# Designing a minibinder for very short patch repair endonuclease

The target is bacterial very short patch repair endonuclease.

Target sequence: MVDVVSVETRSRMMSGIRAKNTRPEMRLRRFLHKAGFRYRLHDRSLPGTPDLVFPRFRTVILVHGCFWHRHAKCRLATTPGTNVEFWQRKFASNVERDSVAVGELLAAGWKVIVIWECGLKSVSSESRLEWLPGHIAGGLKQYLEWPASE

Starting binder, the initial parent sequence: SKEKFKRKRKISLELLDRLEKEVIEFFAEMEKYDENSDEAFQSFMSIISGSKEYIMQDDADFFHVLYVYLYINLDDDSQPLLDELEKVIKE

Co-folded model of the target and the binder:
């Protein structure tokens, strides 16, 4: 049994581990910048504080860490082997918050694209992203997640 | 060390030192591009430091989270370190 910190302290420390400006997110931002896009970052005025906002195209991108946001059937969406109830509540809360934010964005007329960080891990991911510029600018699908998990 | 709280260490001091170095280097590198989450850095450093102080104590959940974080954020050069950590957290 490992007992490093209290339950409350552990919860606060785990909540502080957020994936903003991660290397995968930076890779996506650089790709879209090279493709000629302008965007706002982490817009707190919108539901879910979308990581990238493209006002011209009324489109937002949410960059989701697979572990915290529960990418279905992804190798990174694991559950730690101890304190299972804590983790289940934490993950359920994140998933519900995400669902509410996406619903509000869609209701407000935003096209929503969820990009999972597992798809952005390597440099070769850029060839897999060639569809994205066209979808931001003119795609008809109002909600999309990428990549599909295996 | 405290005899009545003696517990088997799952993560060696050598591995903890290597993890600490990678965390410091990663967050220092990220400052060059944009904001880093200071909370994440402090949390990682606090747990690693605490584990080193309590030589027989690990926080398996935290090191699981650290593994996932480093896996997604570090390049291939760090893979041997991540393989060692993965082995320990799966045991």
């Amino acid at each position: 049994m490992v007992d490093v910190v209290s339950v409350e302290t552990r919860s606060r420390m785990m909540s502080g581990i957020r994936a903003k400006n991660t290397r995968p997110e930076m890779r996506l931002r650089r790709f879209l910048h090279k493709a000629g896009f302008r965007y706002r970052l982490h817009d707190r005025s919108l539901p879910g504080t979308p990581d990238l906002v493209f006002p011209r195209f009324r489109t937002v991108i949410l960059v989701h860490g697979c572990f915290w946001h529960r990418h279905a059937k992804c190798r990174l969406a694991t559950t730690p082997g101890t304190n299972v109830e804590f983790w289940q509540r934490k993950f359920a809360s994140n998933v519900e918050r995400d669902s509410v934010a996406v619903g509000e964005l869609l209701a407000a007329g935003w096209k929503v694209i969820v990009i999972w960080e597992c798809g952005l891990k390597s440099v070769s991911s850029e060839s897999r992203l060639e569809w994205l510029p066209g979808h931001i600018a003119g795609g008809l699908k109002q909600y999309l997640e990428w990549p599909a998990s295996e | 060390s405290k005899e009545k709280f003696k517990r088997k260490r799952k993560i060696s001091l050598e591995l903890l030192d290597r993890l600490e170095k990678e965390v410091i280097e990663f967050f220092a590198e990220m400052e060059k591009y944009d904001e880093n989450s200071d909370e994440a850095f402090q949390s990682f450093m606090s747990i690693i430091s605490g584990s080193k102080e309590y030589i027989m104590q690990d926080d398996a959940d935290f090191f699981h989270v650290l593994y996932v974080y480093l896996y997604i954020n570090l390049d291939d050069d760090s893979q041997p370190l991540l393989d060692e950590l993965e082995k320990v957290i799966k045991e």

All structures and binding outcomes here are computed rather than measured.

## Design 1: E39H

Problem: Is predicted binding impaired by E39H, in the binder's second helix?

Solution: No, it is preserved. E39 only grazes target G16, whereas histidine rests against it and hydrogen-bonds to its backbone. Binder M30 also reaches target N21. These additions bring no clear benefit, so the parent sequence stays.

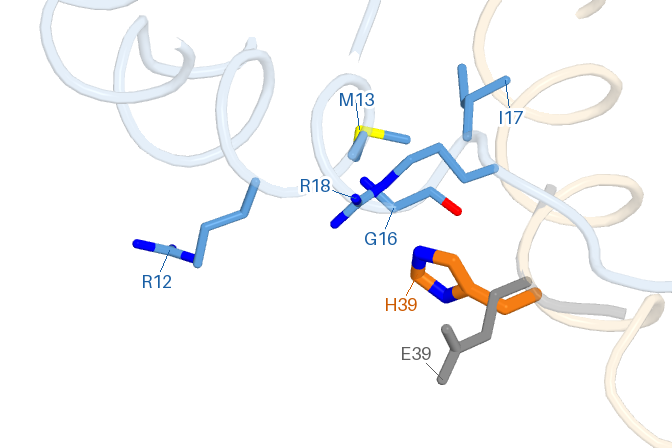
E39H near target M13, G16 and I17, with the old side chain gray, the new one orange and target residues blue. Throughout, dashed lines are the polar contacts of just the one model drawn; a bond that most other predictions lack is treated as absent in the text.

## Design 2: D61N

Problem: Does D61N, in the binder's third helix, favour predicted binding or disfavour it?

Solution: It disfavours it, and is dropped. D61 sits against target P80, T82 and W87 and hydrogen-bonds to T82, N83 and W87. The variant has no reliable pose. Asparagine is similar in size but neutral, with a donor replacing an acceptor oxygen, so this site probably prefers a carboxylate.

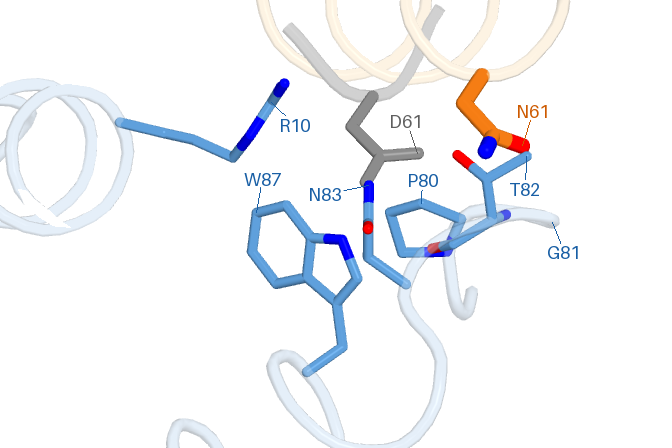
D61N overlaid on the parent's pose, near target R10, P80, T82, N83 and W87.

## Design 3: D34P + E39R

Problem: Is there a predicted binding penalty from D34P + E39R, in the binder's first loop and second helix?

Solution: Yes, a penalty, and the pair is discarded. In the parent, D34 touches target N21 and E39 skims target G16; the variant cannot be placed with confidence. Proline may constrain the loop, or the added positive charge may suit this basic surface poorly. Neither substitution can be singled out.

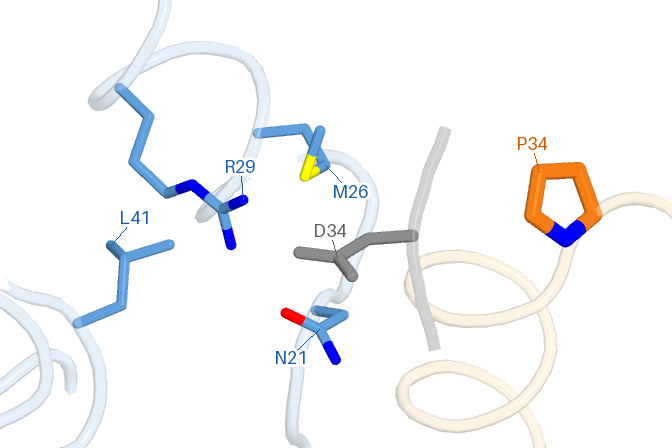
D34P overlaid on the parent's pose, near target N21, M26, R29 and L41.

## Design 4: D59G + Y71F

Problem: Is D59G + Y71F, just before and within the binder's third helix, tolerated without loss of predicted affinity?

Solution: No, the predicted loss is large, and the parent stays. D59 forms a salt bridge with target R10. Y71 lies against target R75, L76 and K121, hydrogen-bonding to R75 and, through its backbone, to K121. No dependable pose emerges for the variant. Removing the charge, loosening the loop or deleting the hydroxyl could each contribute.

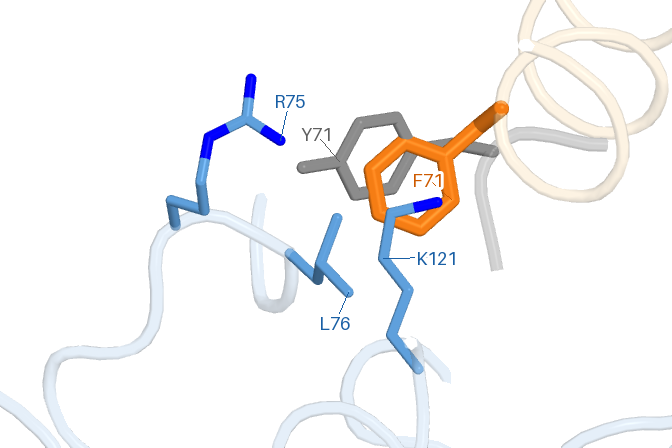
Y71F overlaid on the parent's pose, beside target R75, L76 and K121.

## Design 5: S37T + Y67W

Problem: Is predicted binding impaired by S37T + Y67W, in the binder's second and third helices?

Solution: Not at all; it is enhanced, and this becomes the parent sequence. Neither residue at position 37 keeps a target contact. Y67 only brushes target R75, while the larger tryptophan settles against target L76. That hydrophobic contact is a plausible cause, although the substitutions are not separated. Binder Y71 loses its hydrogen bond to R75, so that bond appears dispensable.

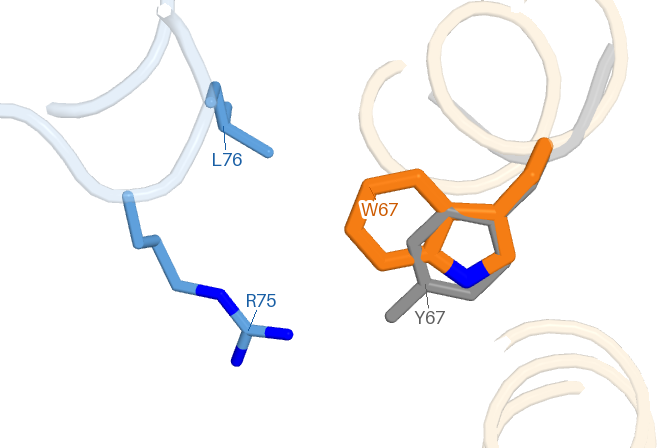
Y67W beside target R75 and L76.

## Design 6: M56L + D61N

Problem: Does M56L + D61N, in the binder's second and third helices, favour predicted binding or disfavour it?

Solution: It strongly disfavours it, and is dropped. M56 touches target V5 and R10, and D61 hydrogen-bonds to target W87 and the T82 backbone. The variant's placement is uncertain. D61N is unfavourable alone in design 2 and probably contributes here; the share of the branched leucine is unknown.

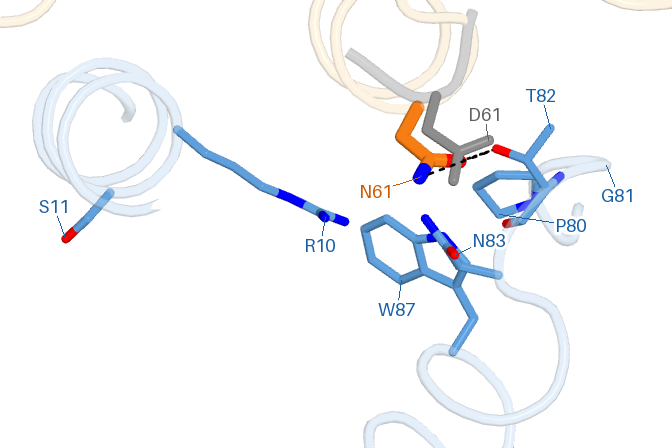
D61N near target R10, P80, T82, N83 and W87.

## Design 7: I55L

Problem: Is there a predicted binding penalty from I55L, in the binder's second helix?

Solution: None, and no bonus either, so the parent stays. I55 scarcely reaches target V4, and leucine makes no lasting contact. The pose shifts, with binder D34 gaining a hydrogen bond to target N21 and binder M56 leaving target V5. This peripheral position seems indifferent between the two isomers.

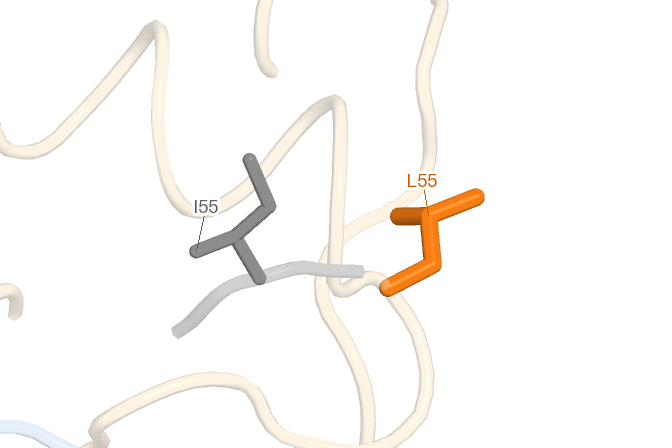
I55L with the old binder overlaid on the new pose and no target residue close enough to draw.

## Design 8: L74Y + D75P

Problem: Is L74Y + D75P, in the loop after the binder's third helix, tolerated without loss of predicted affinity?

Solution: No, predicted affinity falls sharply, and the pair is discarded. L74 lightly touches target R23 and K121, and D75 grazes R23. The variant has no trustworthy pose. Such faint contacts explain little, but a bulky ring and a proline might distort the loop beside binder N73, which hydrogen-bonds to R23 in the starting complex.

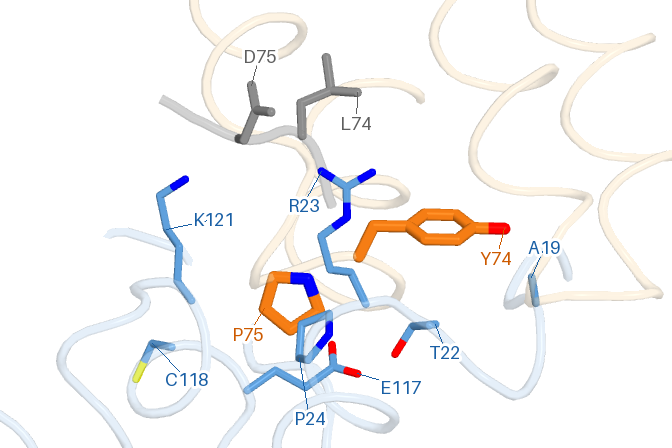
L74Y + D75P overlaid on the parent's pose, near target R23, P24, E117 and K121.

## Design 9: T37W

Problem: Is predicted binding impaired by T37W, in the binder's second helix?

Solution: No, it is preserved, and the parent stays. T37 has no persistent target contact, while tryptophan meets target W87 in a different pose. The aromatic contact therefore belongs to another arrangement and cannot simply be added to the parent's interface.

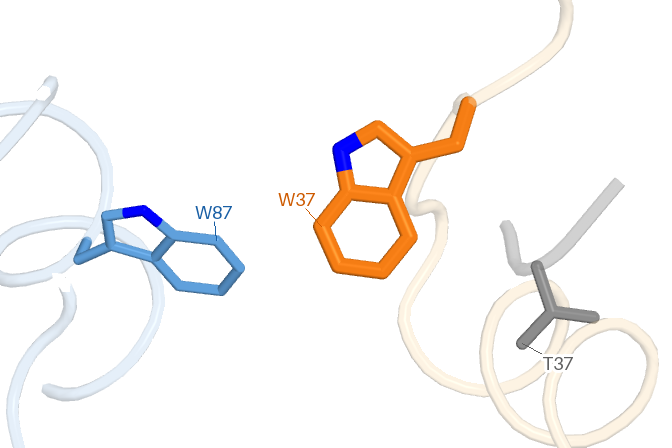
T37W beside target W87, with the old binder overlaid on the new pose.

## Design 10: Y33F

Problem: Does Y33F, in the binder's first helix, favour predicted binding or disfavour it?

Solution: Neither, it seems, and Y33 is kept. Both rings lie against target M26, suggesting that the hydroxyl matters little here. Neighbouring binder D34 gains contact and a hydrogen bond with target N21, without a clear payoff.

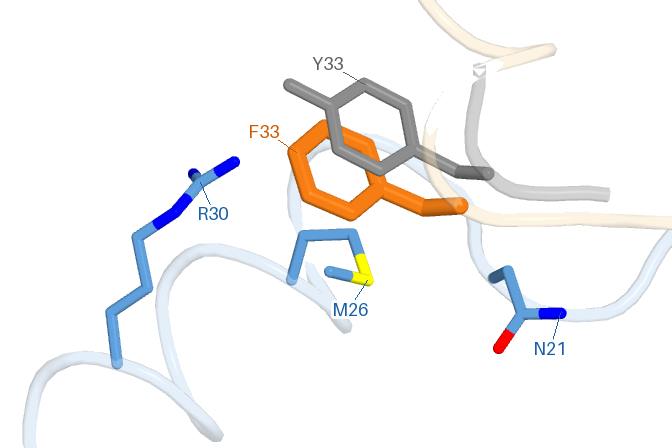
Y33F near target N21, M26 and R30.

## Design 11: D58W

Problem: Is there a predicted binding penalty from D58W, in the loop before the binder's third helix?

Solution: None, and no bonus either; the parent stays. Neither side chain engages the target consistently, and binder M56 loses touch with target V5. The large hydrophobic ring apparently finds nothing on the target to bury itself against.

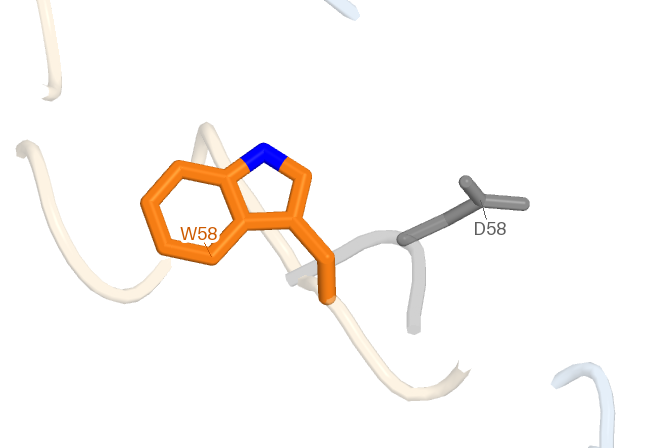
D58W with the old binder overlaid on the new pose and no target residue within drawing range.

## Design 12: K8L

Problem: Is K8L, in the binder's first helix, tolerated without loss of predicted affinity?

Solution: Yes, and predicted affinity even improves greatly, making this the parent sequence. Neither lysine nor leucine holds a target contact, but the pose shifts. Binder E22 gains a salt bridge with target R23, binder F26 settles against target M26 and R27, and binder M56 leaves target V5.

The effect appears indirect. Leucine may improve the binder's own packing or relieve repulsion in a lysine- and arginine-rich stretch, helping the first helix meet the target.

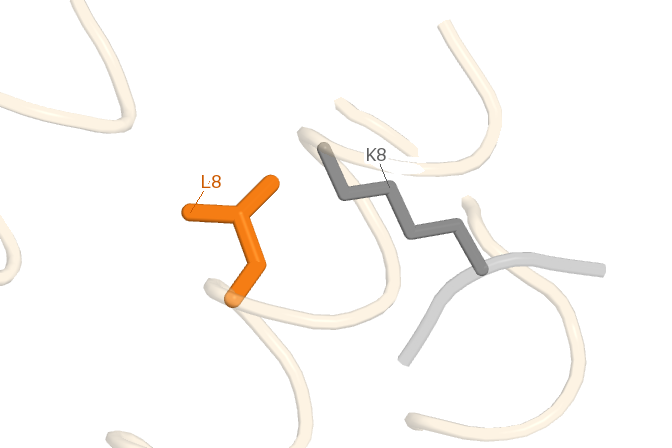
K8L with the old binder overlaid on the new pose and no target residue near enough to show.

## Design 13: F44M

Problem: Is predicted binding impaired by F44M, in the binder's second helix?

Solution: No, it is preserved, and F44 stays. Phenylalanine spans target N21, T22 and R23, while methionine touches only R23. Binder V65 gains target W68, and binder Y33 loses target M26. A flexible hydrophobic chain seems an adequate replacement for the ring.

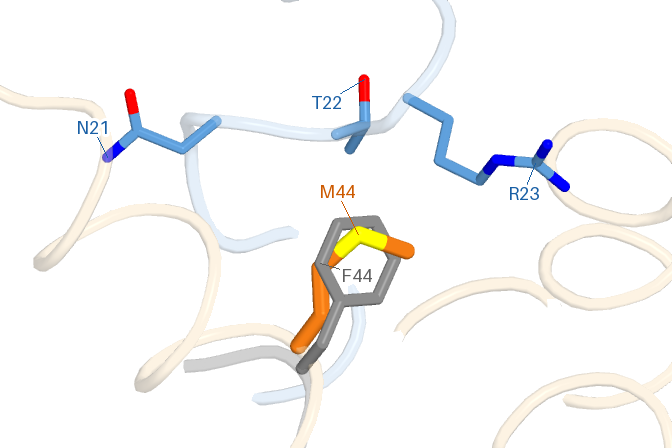
F44M beside target N21, T22 and R23.

## Design 14: Q57G

Problem: Does Q57G, in the binder's second helix, favour predicted binding or disfavour it?

Solution: Neither, it seems, so the parent stays. Removing the side chain ends its contact with target V5. Binder Y33 also loses target M26 and R29, and binder W67 loses target R75. The contact with the target's N-terminal end probably contributes little.

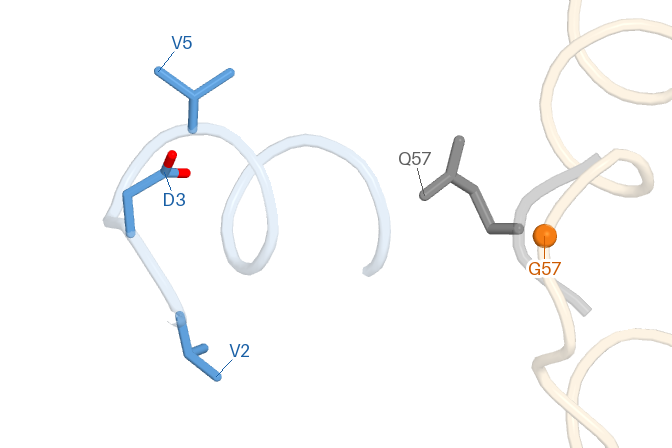
Q57G near target V2, D3 and V5.

## Design 15: A60L

Problem: Is there a predicted binding penalty from A60L, in the binder's third helix?

Solution: None, and no bonus either; A60 is kept. Both residues merely skim target T82, so the extra bulk apparently fills no pocket. Binder Y33 loses target M26, and binder D83 loses a salt bridge with target R75, at no evident cost.

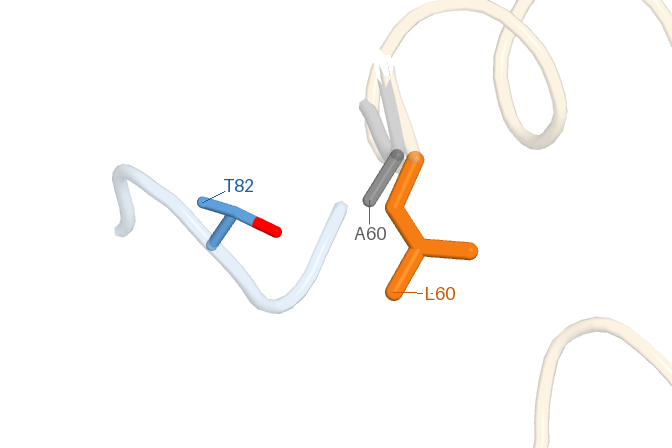
A60L beside target T82.

## Design 16: T37A

Problem: Is T37A, in the binder's second helix, tolerated without loss of predicted affinity?

Solution: Yes, and predicted affinity even improves, so this becomes the parent sequence. Threonine grazes target M26 and R29, and alanine only M26. Nearby, binder M30 gains target R30 and binder D34 gains target M26. Binder Y33 moves to target K34, giving up M26, R29 and a backbone hydrogen bond to target H33.

Alanine suits helices and may let this corner settle differently. Size alone is unlikely to explain the gain, since tryptophan is tolerated in design 9, albeit with another parent and pose.

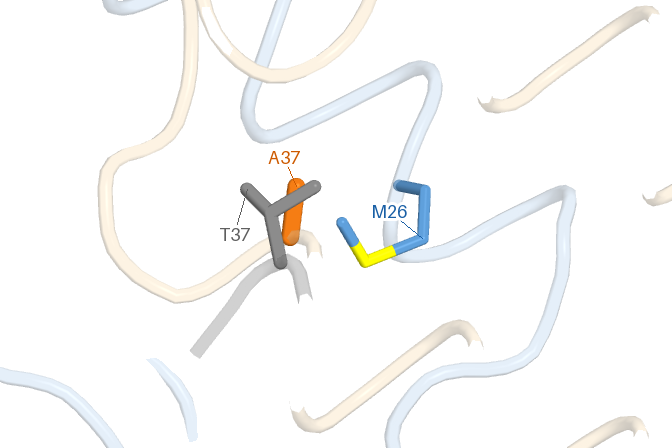
T37A beside target M26.

## Design 17: G50Y + I72N

Problem: Is predicted binding impaired by G50Y + I72N, in the binder's second and third helices?

Solution: No, it is preserved, and the parent stays. Tyrosine rests on target M13, which glycine hardly reaches. I72 fits against target P24 and E117, whereas asparagine hydrogen-bonds to E117. Binder Y54 loses target R10, and binder F62 loses M13. Gains and losses may cancel, but the individual effects are unknown.

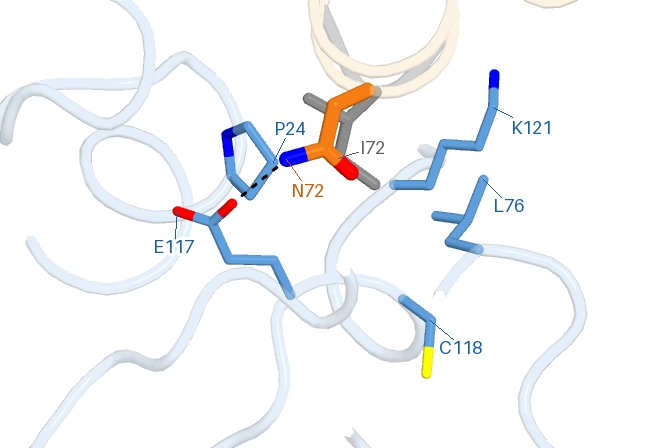
I72N near target P24, L76, E117, C118 and K121.

## Design 18: L66V

Problem: Does L66V, in the binder's third helix, favour predicted binding or disfavour it?

Solution: Neither, it seems, and L66 is kept. Leucine reaches target I17, but the shorter valine makes no stable contact. Neighbouring hydrophobic binder residues probably cover I17 well enough.

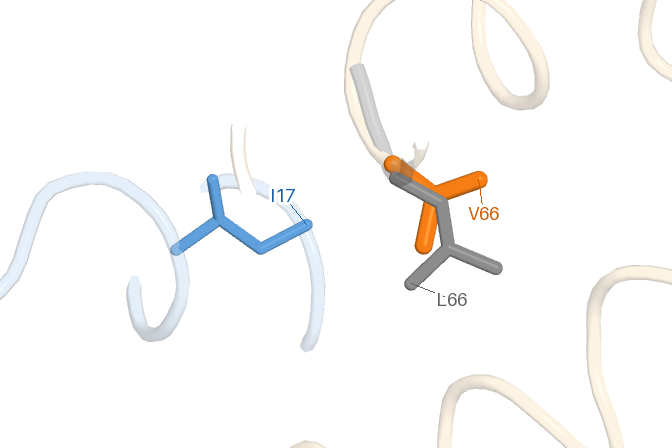
L66V beside target I17.

## The final design

Design 16 is the best overall, with a confidently modelled interface and far better predicted binding than the start. Relative to the starting binder, it carries K8L + S37A + Y67W.

Final sequence: SKEKFKRLRKISLELLDRLEKEVIEFFAEMEKYDENADEAFQSFMSIISGSKEYIMQDDADFFHVLWVYLYINLDDDSQPLLDELEKVIKE

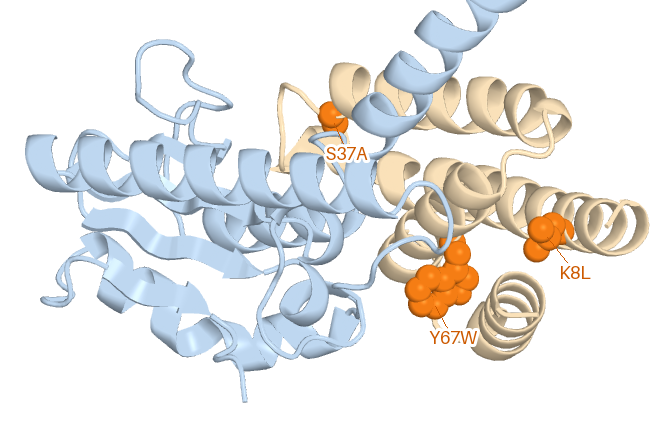
The whole final complex, with the target pale blue, the binder pale orange and side chains that differ from the start as orange spheres.

## What this target wants from a binder

The predictions favour an interface centred on the binder's third helix. Aspartate at position 61 has the clearest support: in the final model it forms a salt bridge with target R10 and hydrogen-bonds to target T82, N83 and W87. Binder H64 adds a hydrogen bond to target T78. Hydrophobic binder residues F62, V65, V68 and Y69 cover target M13, M14, I17 and F67, while the aromatic W67 and Y71 meet target L76. Binder Y71, N73 and L74 make backbone hydrogen bonds with target K121 or R23.

Around this centre, the models place acidic side chains opposite target arginines: binder E22 with R23, D34 with R29, D59 with R10, and D75 with R23 and R27. Hydrophobic binder residues F26, F27, M30 and F44 cover the target's T22 to R30 stretch. Leucine at binder position 8 and alanine at 37 are favoured despite little or no direct contact.

The predictions argue against D61N and, as pairs, against D34P + E39R, D59G + Y71F and L74Y + D75P, all of which remove an acidic residue. Extra bulk at binder positions 58 and 60 brings no predicted gain.